Mutating an antibody Fv against redox-active disulfide protein 2

The target is redox-active disulfide protein 2 from Halobacteria: MKITVYADCRKCARLKETTEAVVEELGVDADVTEESDMTKLAEKGVMSPPGLEIDGEIVHNGTTPPADHIESILTDHAES

The starting Fv, numbered sequentially along each chain: VH: QVQLVQSGAEVKKPGASVKVSCKASGYTFAKYFLHWVRQAPGQGLEWMGYIFPENDRTKYNEKFRGKATMTSDTSASTAYMELSSLRSDDTAVYYCARLDMYLTSLDYWGQGTTVTVSS VL: DIVMTQSPSTLSASVGDRVTITCKASQDIDDNLAWYQQKPGKAPKLLISDADTLQSGVPSRFSGSGSGTEFTLTISSLQPDDFATYFCQQTANNPVTFGQGTKLEIK

Structure prediction before any mutation:
């Protein structure tokens, strides 16, 4: 599972840290990386950071979700 | 200085088409979403869609799918919006505006292009 | 679609008054809320981004607040130049949506 967090510095550190914590808590084998160049998010047709990408798909953007929402997103992705 | 300059006013008959241009200067045109917003006489603002000129990715408000076609020419730093099968209720001012992703806001707007559709 | 509802639709006020315009989103948009001012025959002008960040060159009597679903624009002491129509906008989700506008009129 490859996870990319798209965030600028205004919103950035918490989303990556929370995602990494949820991945560890769930025991999911995932590679979490951060992308700070928002044009990369724009190239995927998303105009509102932050963004969360799992295996090449943008699964969330625009808000900074809490840990339990991220957990739901990861659980839902794994079931699909 | 960032500037968006739109083409001039148009008067059209029902059934015709019109192509509005938006020439950008003062920034890297390909790297910013360019939005189109309309305002019918005496009405509010209505989002029509956007283009990302680097890869020509577009998104349309479903209301305007099939009515509006958004394109860009990055070598000319110009975005275009074509409206087809014009009707009298397409009479409006049409704006282009740049989205700044770090502000998540439309920070610079063109002056607007008035399109009048009359029989 | 995220519906943006402004209130009031029209506001009559006098120079020197404190005025507040409210914008409500139909779902949580965090702080992805912008405010625009539009005068007749002119393009909208960005006043505030991210709910509370004042755009450069905008007078400090303008302020914004809110997060989630409820937001306010406040003008602390109304000036003659402030009589205009005000729009809120969200960009958190597609389609991008605007409030219906609030016309601020001289009393």
């Amino acid at each position: 599972m490859k996870i990319t967090v798209y965030a600028d510095c205004r919103k950035c550190a918490r989303l990556k840290e929370t995602t990494e914590a949820v991945v560890e808590e769930l025991g999911v084998d995932a590679d979490v990386t951060e992308e700070s160049d928002m044009t990369k998010l724009a190239e995927k047709g998303v105009m509102s950071p932050p963004g969360l990408e799992i295996d090449g798909e943008i699964v969330h953007n625009g808000t900074t979700p809490p840990a339990d929402h991220i957990e739901s997103i990861l659980t839902d992705h794994a079931e699909s | 200085q960032v500037q968006l300059v739109q083409s001039g006013a148009e008067v059209k008959k029902p059934g015709a088409s019109v192509k509005v241009s938006c020439k950008a200067s003062g920034y890297t045109f390909a790297k910013y979403f360019l939005h189109w917003v309309r305002q019918a006489p005496g009405q509010g603002l209505e989002w029509m869609g956007y283009i990302f000129p680097e890869n020509d990715r577009t998104k349309y408000n479903e209301k305007f799918r099939g009515k509006a076609t958004m394109t860009s020419d990055t070598s000319a730093s110009t975005a275009y919006m074509e409206l087809s099968s014009l009707r009298s209720d397409d009479t409006a001012v049409y704006y282009c505006a740049r989205l700044d992703m770090y502000l998540t806001s439309l920070d610079y707007w063109g002056q607007g292009t008035t399109v009048t559709v009359s029989s | 679609d995220i519906v943006m509802t402004q209130s009031p639709s029209t506001l009559s006020a006098s120079v020197g008054d404190r005025v507040t315009i409210t914008c409500k989103a139909s779902q949580d948009i965090d702080d992805n809320l912008a405010w625009y001012q539009q005068k007749p025959g002119k393009a909208p002008k960005l006043l505030i981004s991210d709910a509370d960040t004042l755009q450069s060159g905008v007078p400090s009597r303008f302020s914004g607040s809110g997060s989630g679903t409820e937001f306010t624009l406040t003008i602390s002491s109304l000036q003659p130049d402030d009589f205009a129509t005000y729009f809120c906008q969200q960009t958190a989700n597609n389609p991008v949506t605007f409030g219906q506008g609030t016309k601020l009129e001289i009393k």

All structures here, and all calls on whether binding rises, falls or holds, are computed rather than measured.

Trial 1 is light D30T+D31E in CDR-L1, where D30 rests against target T63 and D31 forms a salt bridge with target K11. Predicted affinity stays about level, so the starting Fv remains the working design. T30 still meets T63, while E31 has no steady partner, which suggests the bridge is dispensable here.

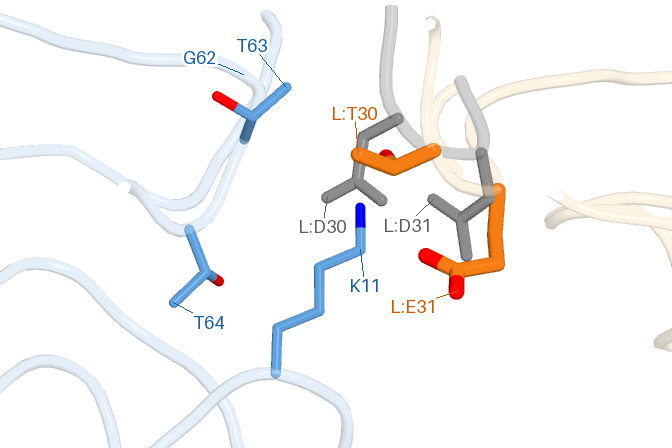
Light D30T+D31E near target K11, G62, T63 and T64, with old side chains gray, new ones orange and target residues blue. These views use one predicted model apiece and draw its polar contacts as dashes; some don't hold up in repeat predictions, and the text doesn't count them.

Trial 2 is heavy K31H+M101D. K31 touches target T39, and M101 in CDR-H3 nestles among target M38, L41, A42, M47 and P49. The result is a large predicted loss, and the pair is dropped. The variant cannot be placed reliably on the target. Burying a charge in that greasy patch is the likely cause, though neither mutation is tested alone.

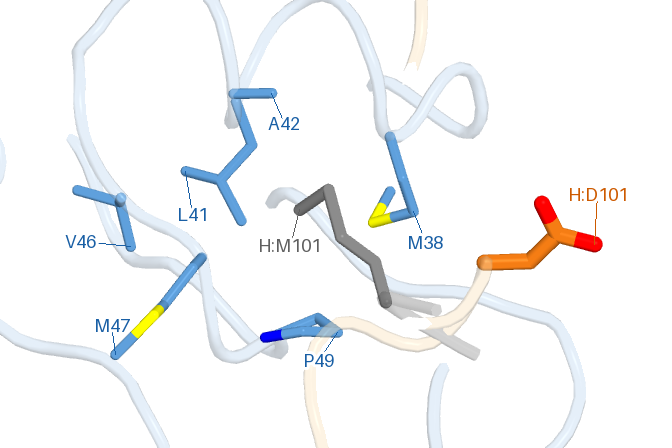
Heavy M101D, laid onto the earlier design's pose, with target M38, L41, A42, V46, M47 and P49.

Trial 3, heavy F33Y, adds a hydroxyl to a CDR-H1 ring lying against target A42, V46 and M47. The variant is the weaker predicted binder and is set aside. Its pose is too uncertain to read contacts from, but the hydroxyl may be too polar or bulky for this spot.

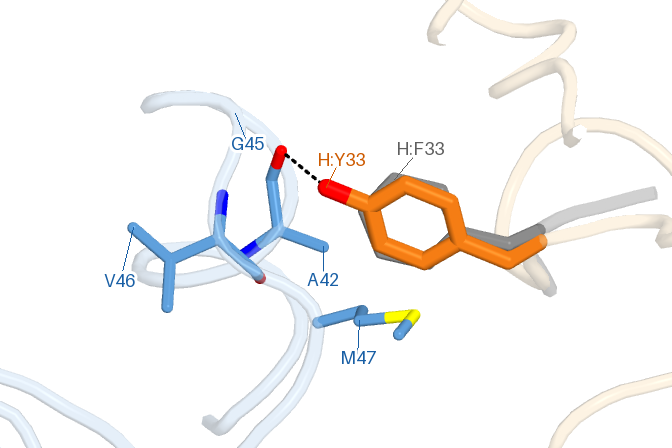
Heavy F33Y with target A42, G45, V46 and M47.

Trial 4, light D28N, removes a charge from a CDR-L1 residue that just grazes target T63. It is predicted to bind better and becomes the working design. N28 grazes T63 in the same way, so the contacts do not explain the gain.

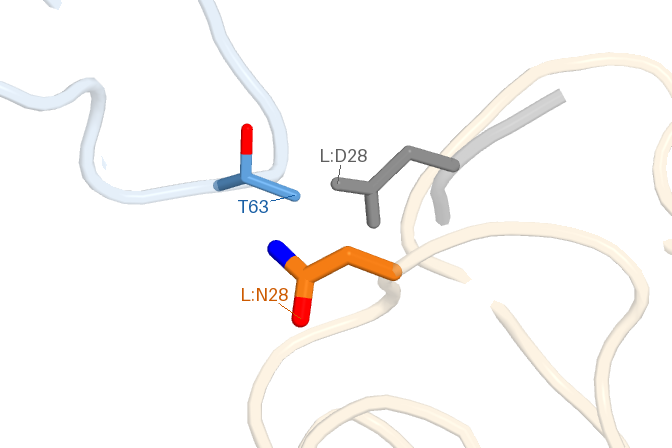
Light D28N beside target T63.

Trial 5 is heavy K31Y, replacing a lysine that now forms a salt bridge with target E43. The prediction suggests essentially unchanged binding, and K31 stays. The tyrosine leans on target T39, perhaps making up for the lost bridge.

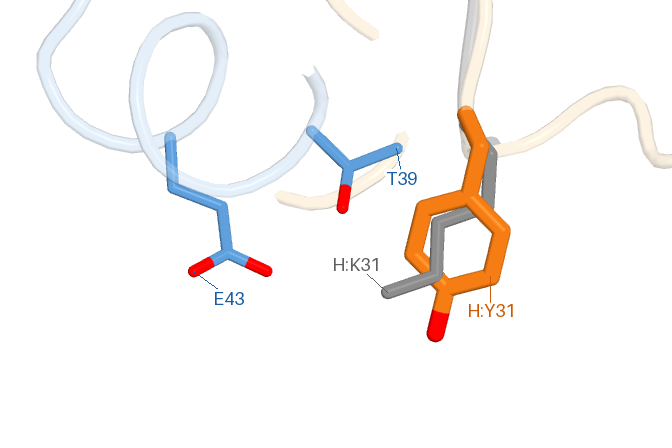
Heavy K31Y with target T39 and E43.

Trial 6, heavy F33I, swaps the ring against target A42, V46 and M47 for a branched side chain. Computed affinity holds roughly level, so F33 stays. I33 keeps A42 and M47, and heavy R57 gains a hydrogen bond to the target E43 backbone. Apolar character seems to matter more here than aromaticity.

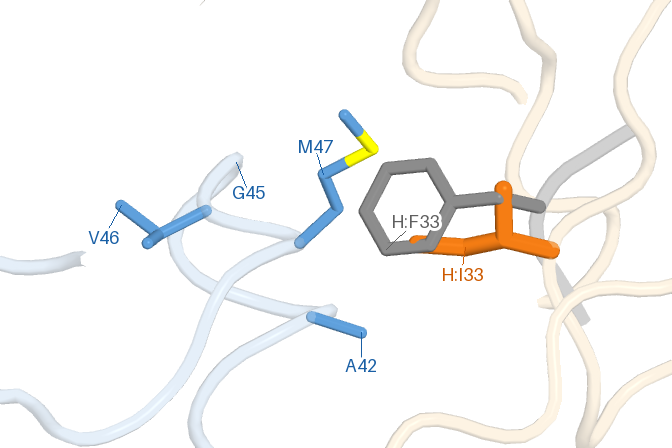
Heavy F33I with target A42, G45, V46 and M47.

Trial 7 is heavy K31P + light D50I. The lysine pairs with target E43, and the CDR-L2 aspartate only brushes target R10. Predicted affinity is about even, and neither is kept. P31 skims target T39, while I50 lies against R10 and hydrogen bonds to it through its own backbone. The changes may offset each other, or both may matter little.

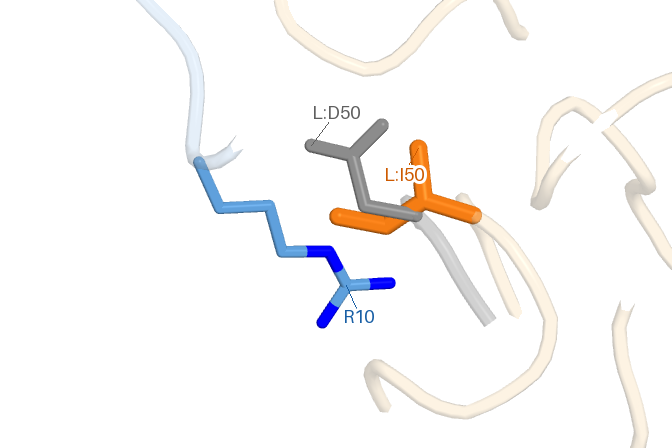
Light D50I beside target R10.

Trial 8, light N32G, removes a CDR-L1 side chain that hydrogen bonds to target K11 and the target G62 backbone. The variant is modelled as neither stronger nor weaker, and N32 stays. Glycine makes no lasting contact, so those bonds may be worth little more than the bonds to water they replace.

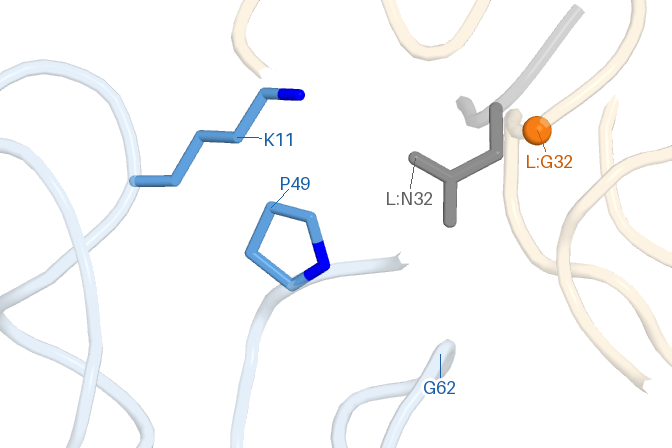
Light N32G with target K11, P49 and G62.

Trial 9 is heavy Y50F in CDR-H2, where the tyrosine touches target M47 and hydrogen bonds to the target G45 backbone. It is expected to bind about equally well and is not adopted. F50 keeps only M47, but heavy F33 now reaches G45 and heavy R57 bonds to the target E43 backbone, possibly compensating.

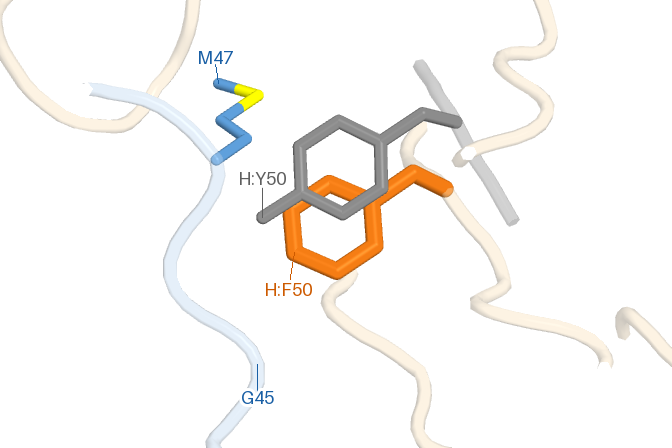
Heavy Y50F with target G45 and M47.

Trial 10, light D50G, removes the side chain that brushes target R10. The calculation suggests much the same binding, so D50 stays. The glycine backbone hydrogen bonds to target K11. As in trial 7, the acid appears optional.

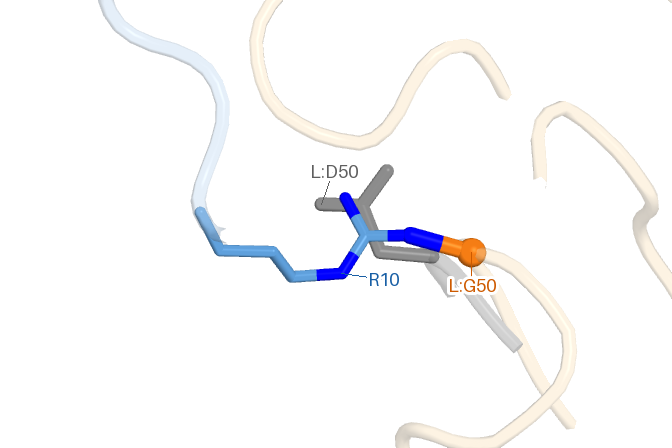
Light D50G beside target R10.

Trial 11 is heavy F52L+E54Q in CDR-H2. F52 covers target A42 and E43, and E54 sits near the like charge of E43. Predicted affinity falls, and the pair is dropped. L52 retains only A42, while Q54 skims target T39, A42 and E43. Losing the ring may outweigh any relief from repulsion, but the effects are not separated.

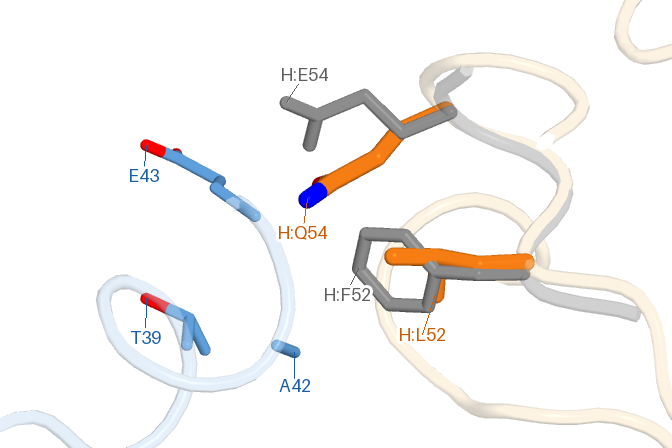
Heavy F52L+E54Q with target T39, A42 and E43.

Trial 12, heavy M101L, changes the methionine now contacting target M38, L41, A42 and M47. It brings a predicted loss, so M101 stays. Leucine touches M38, M47 and P49 but misses L41 and A42, while heavy F33 and T104 pick up target G45 and S48, respectively. Hydrophobicity alone seems insufficient, and methionine's flexible reach probably fits better.

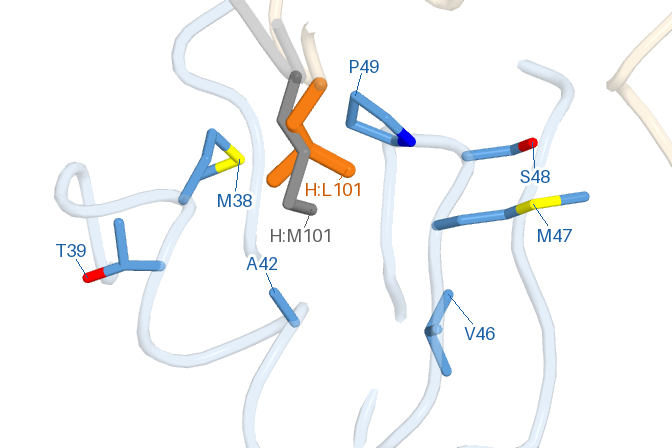
Heavy M101L with target M38, T39, A42, V46, M47, S48 and P49.

Trial 13 is light D52S+A92T. D52 in CDR-L2 has no steady target contact, and A92 in CDR-L3 rests on target G62. The variant is about as strong a predicted binder as the working design, which is retained. S52 remains unengaged and T92 still rests on G62. Light D50 gains a salt bridge to target K11 without evident benefit.

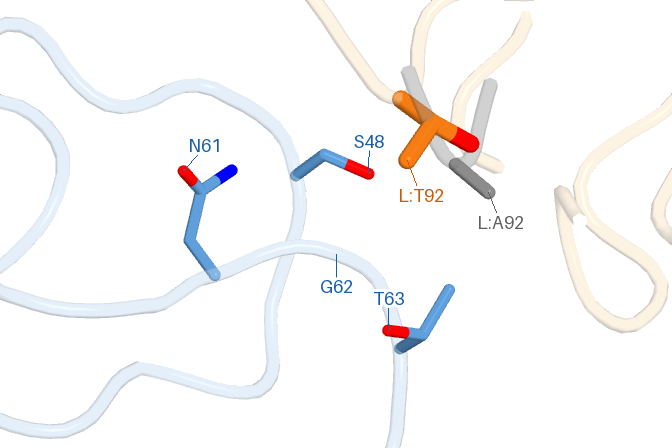
Light A92T with target S48, N61, G62 and T63.

Trial 14, heavy F33E, puts an acid where the ring meets target A42, V46 and M47. It is predicted to bind far worse and is discarded. No dependable pose emerges. With isoleucine tolerated and tyrosine unfavorable, the likely lesson is that this patch resists polar groups, especially charged ones.

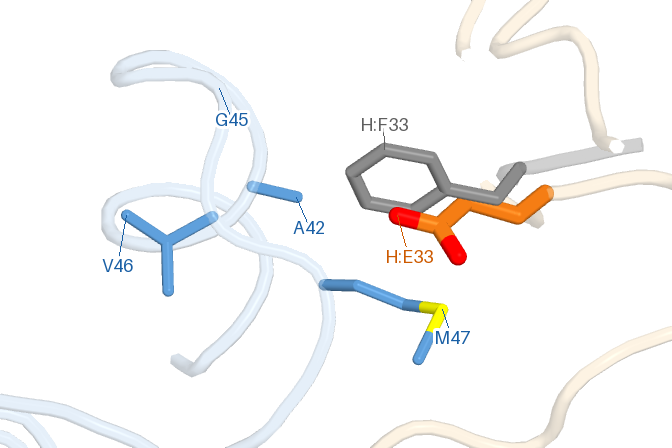
Heavy F33E with target A42, G45, V46 and M47.

Trial 15 is heavy F52Y+N55V. F52 lies over target A42 and E43, and N55 hydrogen bonds to the E43 backbone. Modelling suggests little change in binding, and neither is carried forward. Y52 keeps both contacts, whereas V55 hardly reaches E43. Heavy R57 leaves target K44 and bonds to the E43 backbone, perhaps standing in for N55.

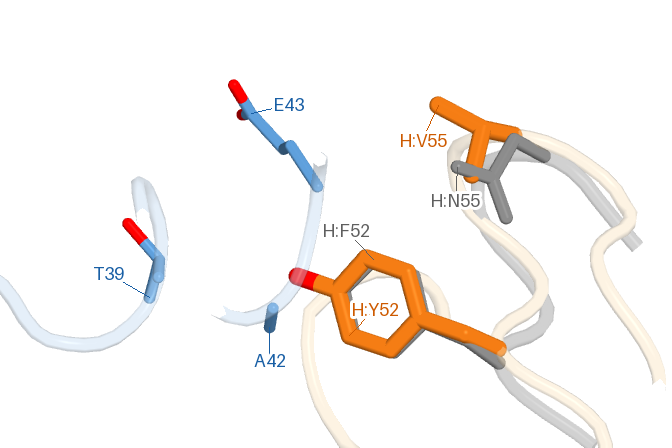
Heavy F52Y+N55V with target T39, A42 and E43.

Trial 16, light A92S, adds a hydroxyl to the alanine resting on target G62. Predicted affinity rises, and S92 joins the working design. Serine hydrogen bonds to the G62 backbone, which probably explains the gain. Threonine made no such bond in trial 13, perhaps because its extra methyl restricts how the hydroxyl can point.

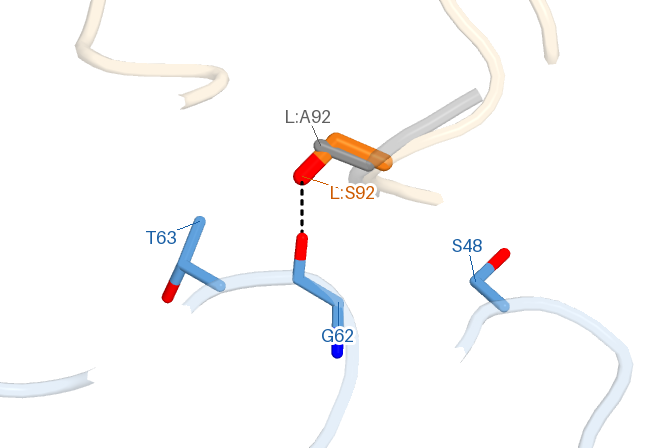
Light A92S with target S48, G62 and T63.

Trial 17 is light N32K+T91L. N32 bonds to target K11 and the target G62 backbone, while T91 in CDR-L3 uses its own backbone to bond to target S48. The outcome is a predicted gain, and both are kept. K32 now hydrogen bonds to the target P49 backbone, and L91 preserves the S48 bond. Lysine's reach or leucine's apolar bulk could help, but neither can be credited alone.

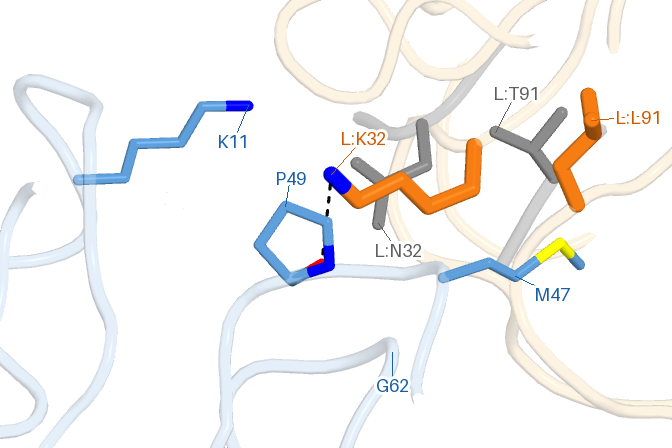
Light N32K+T91L with target K11, M47, P49 and G62.

Trial 18, light D31E, lengthens the acid that forms a salt bridge with target K11. The variant is the stronger predicted binder and is adopted. E31 lies against K11 without the bridge, so the contacts give no clear explanation. In trial 1 this mutation came with D30T, in an earlier background, and the pair changed little, so context seems to matter.

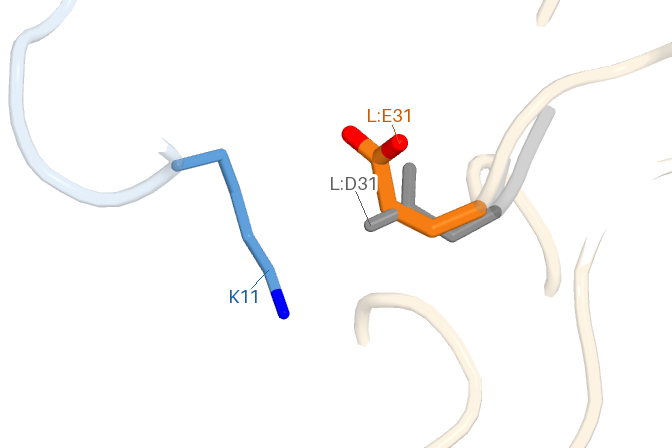
Light D31E beside target K11.

The best design overall carries light D28N+D31E+N32K+T91L+A92S and an unchanged heavy chain. It is predicted to bind far better than the start, with a confidently modelled interface.

Its sequence: VH: QVQLVQSGAEVKKPGASVKVSCKASGYTFAKYFLHWVRQAPGQGLEWMGYIFPENDRTKYNEKFRGKATMTSDTSASTAYMELSSLRSDDTAVYYCARLDMYLTSLDYWGQGTTVTVSS VL: DIVMTQSPSTLSASVGDRVTITCKASQNIDEKLAWYQQKPGKAPKLLISDADTLQSGVPSRFSGSGSGTEFTLTISSLQPDDFATYFCQQLSNNPVTFGQGTKLEIK

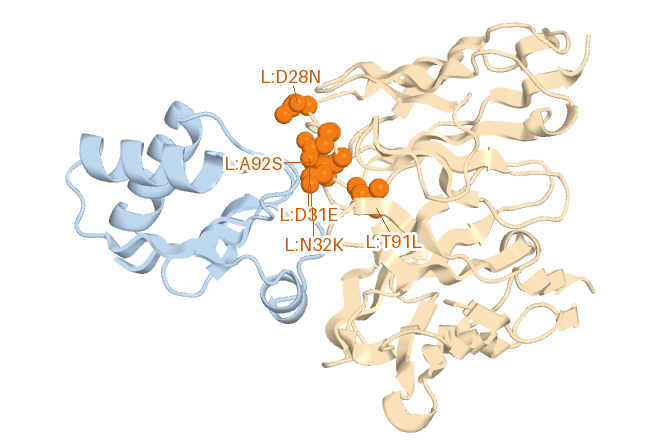
The final complex, with the target pale blue, the binder pale orange and side chains that differ from the start as orange spheres.

For this target, the predictions favor an apolar heavy chain core over target M38, L41, A42, V46 and M47. That means methionine at heavy 101, phenylalanine or isoleucine at heavy 33, and probably an aromatic ring at heavy 52. Heavy Y50, L99 and Y102 surround this core, though the last two are untested. Avoid polar or charged groups at heavy 33, and leucine or, probably, an acid at heavy 101.

On the light chain, they favor hydrogen bonds to the target backbone, from serine at 92 to target G62 and from lysine at 32, paired with leucine at 91, to target P49. They also prefer asparagine at light 28 and, in this setting, glutamate at light 31. Heavy 31 and light 50 tolerate varied side chains, and salt bridges at the rim are a poor guide to predicted affinity.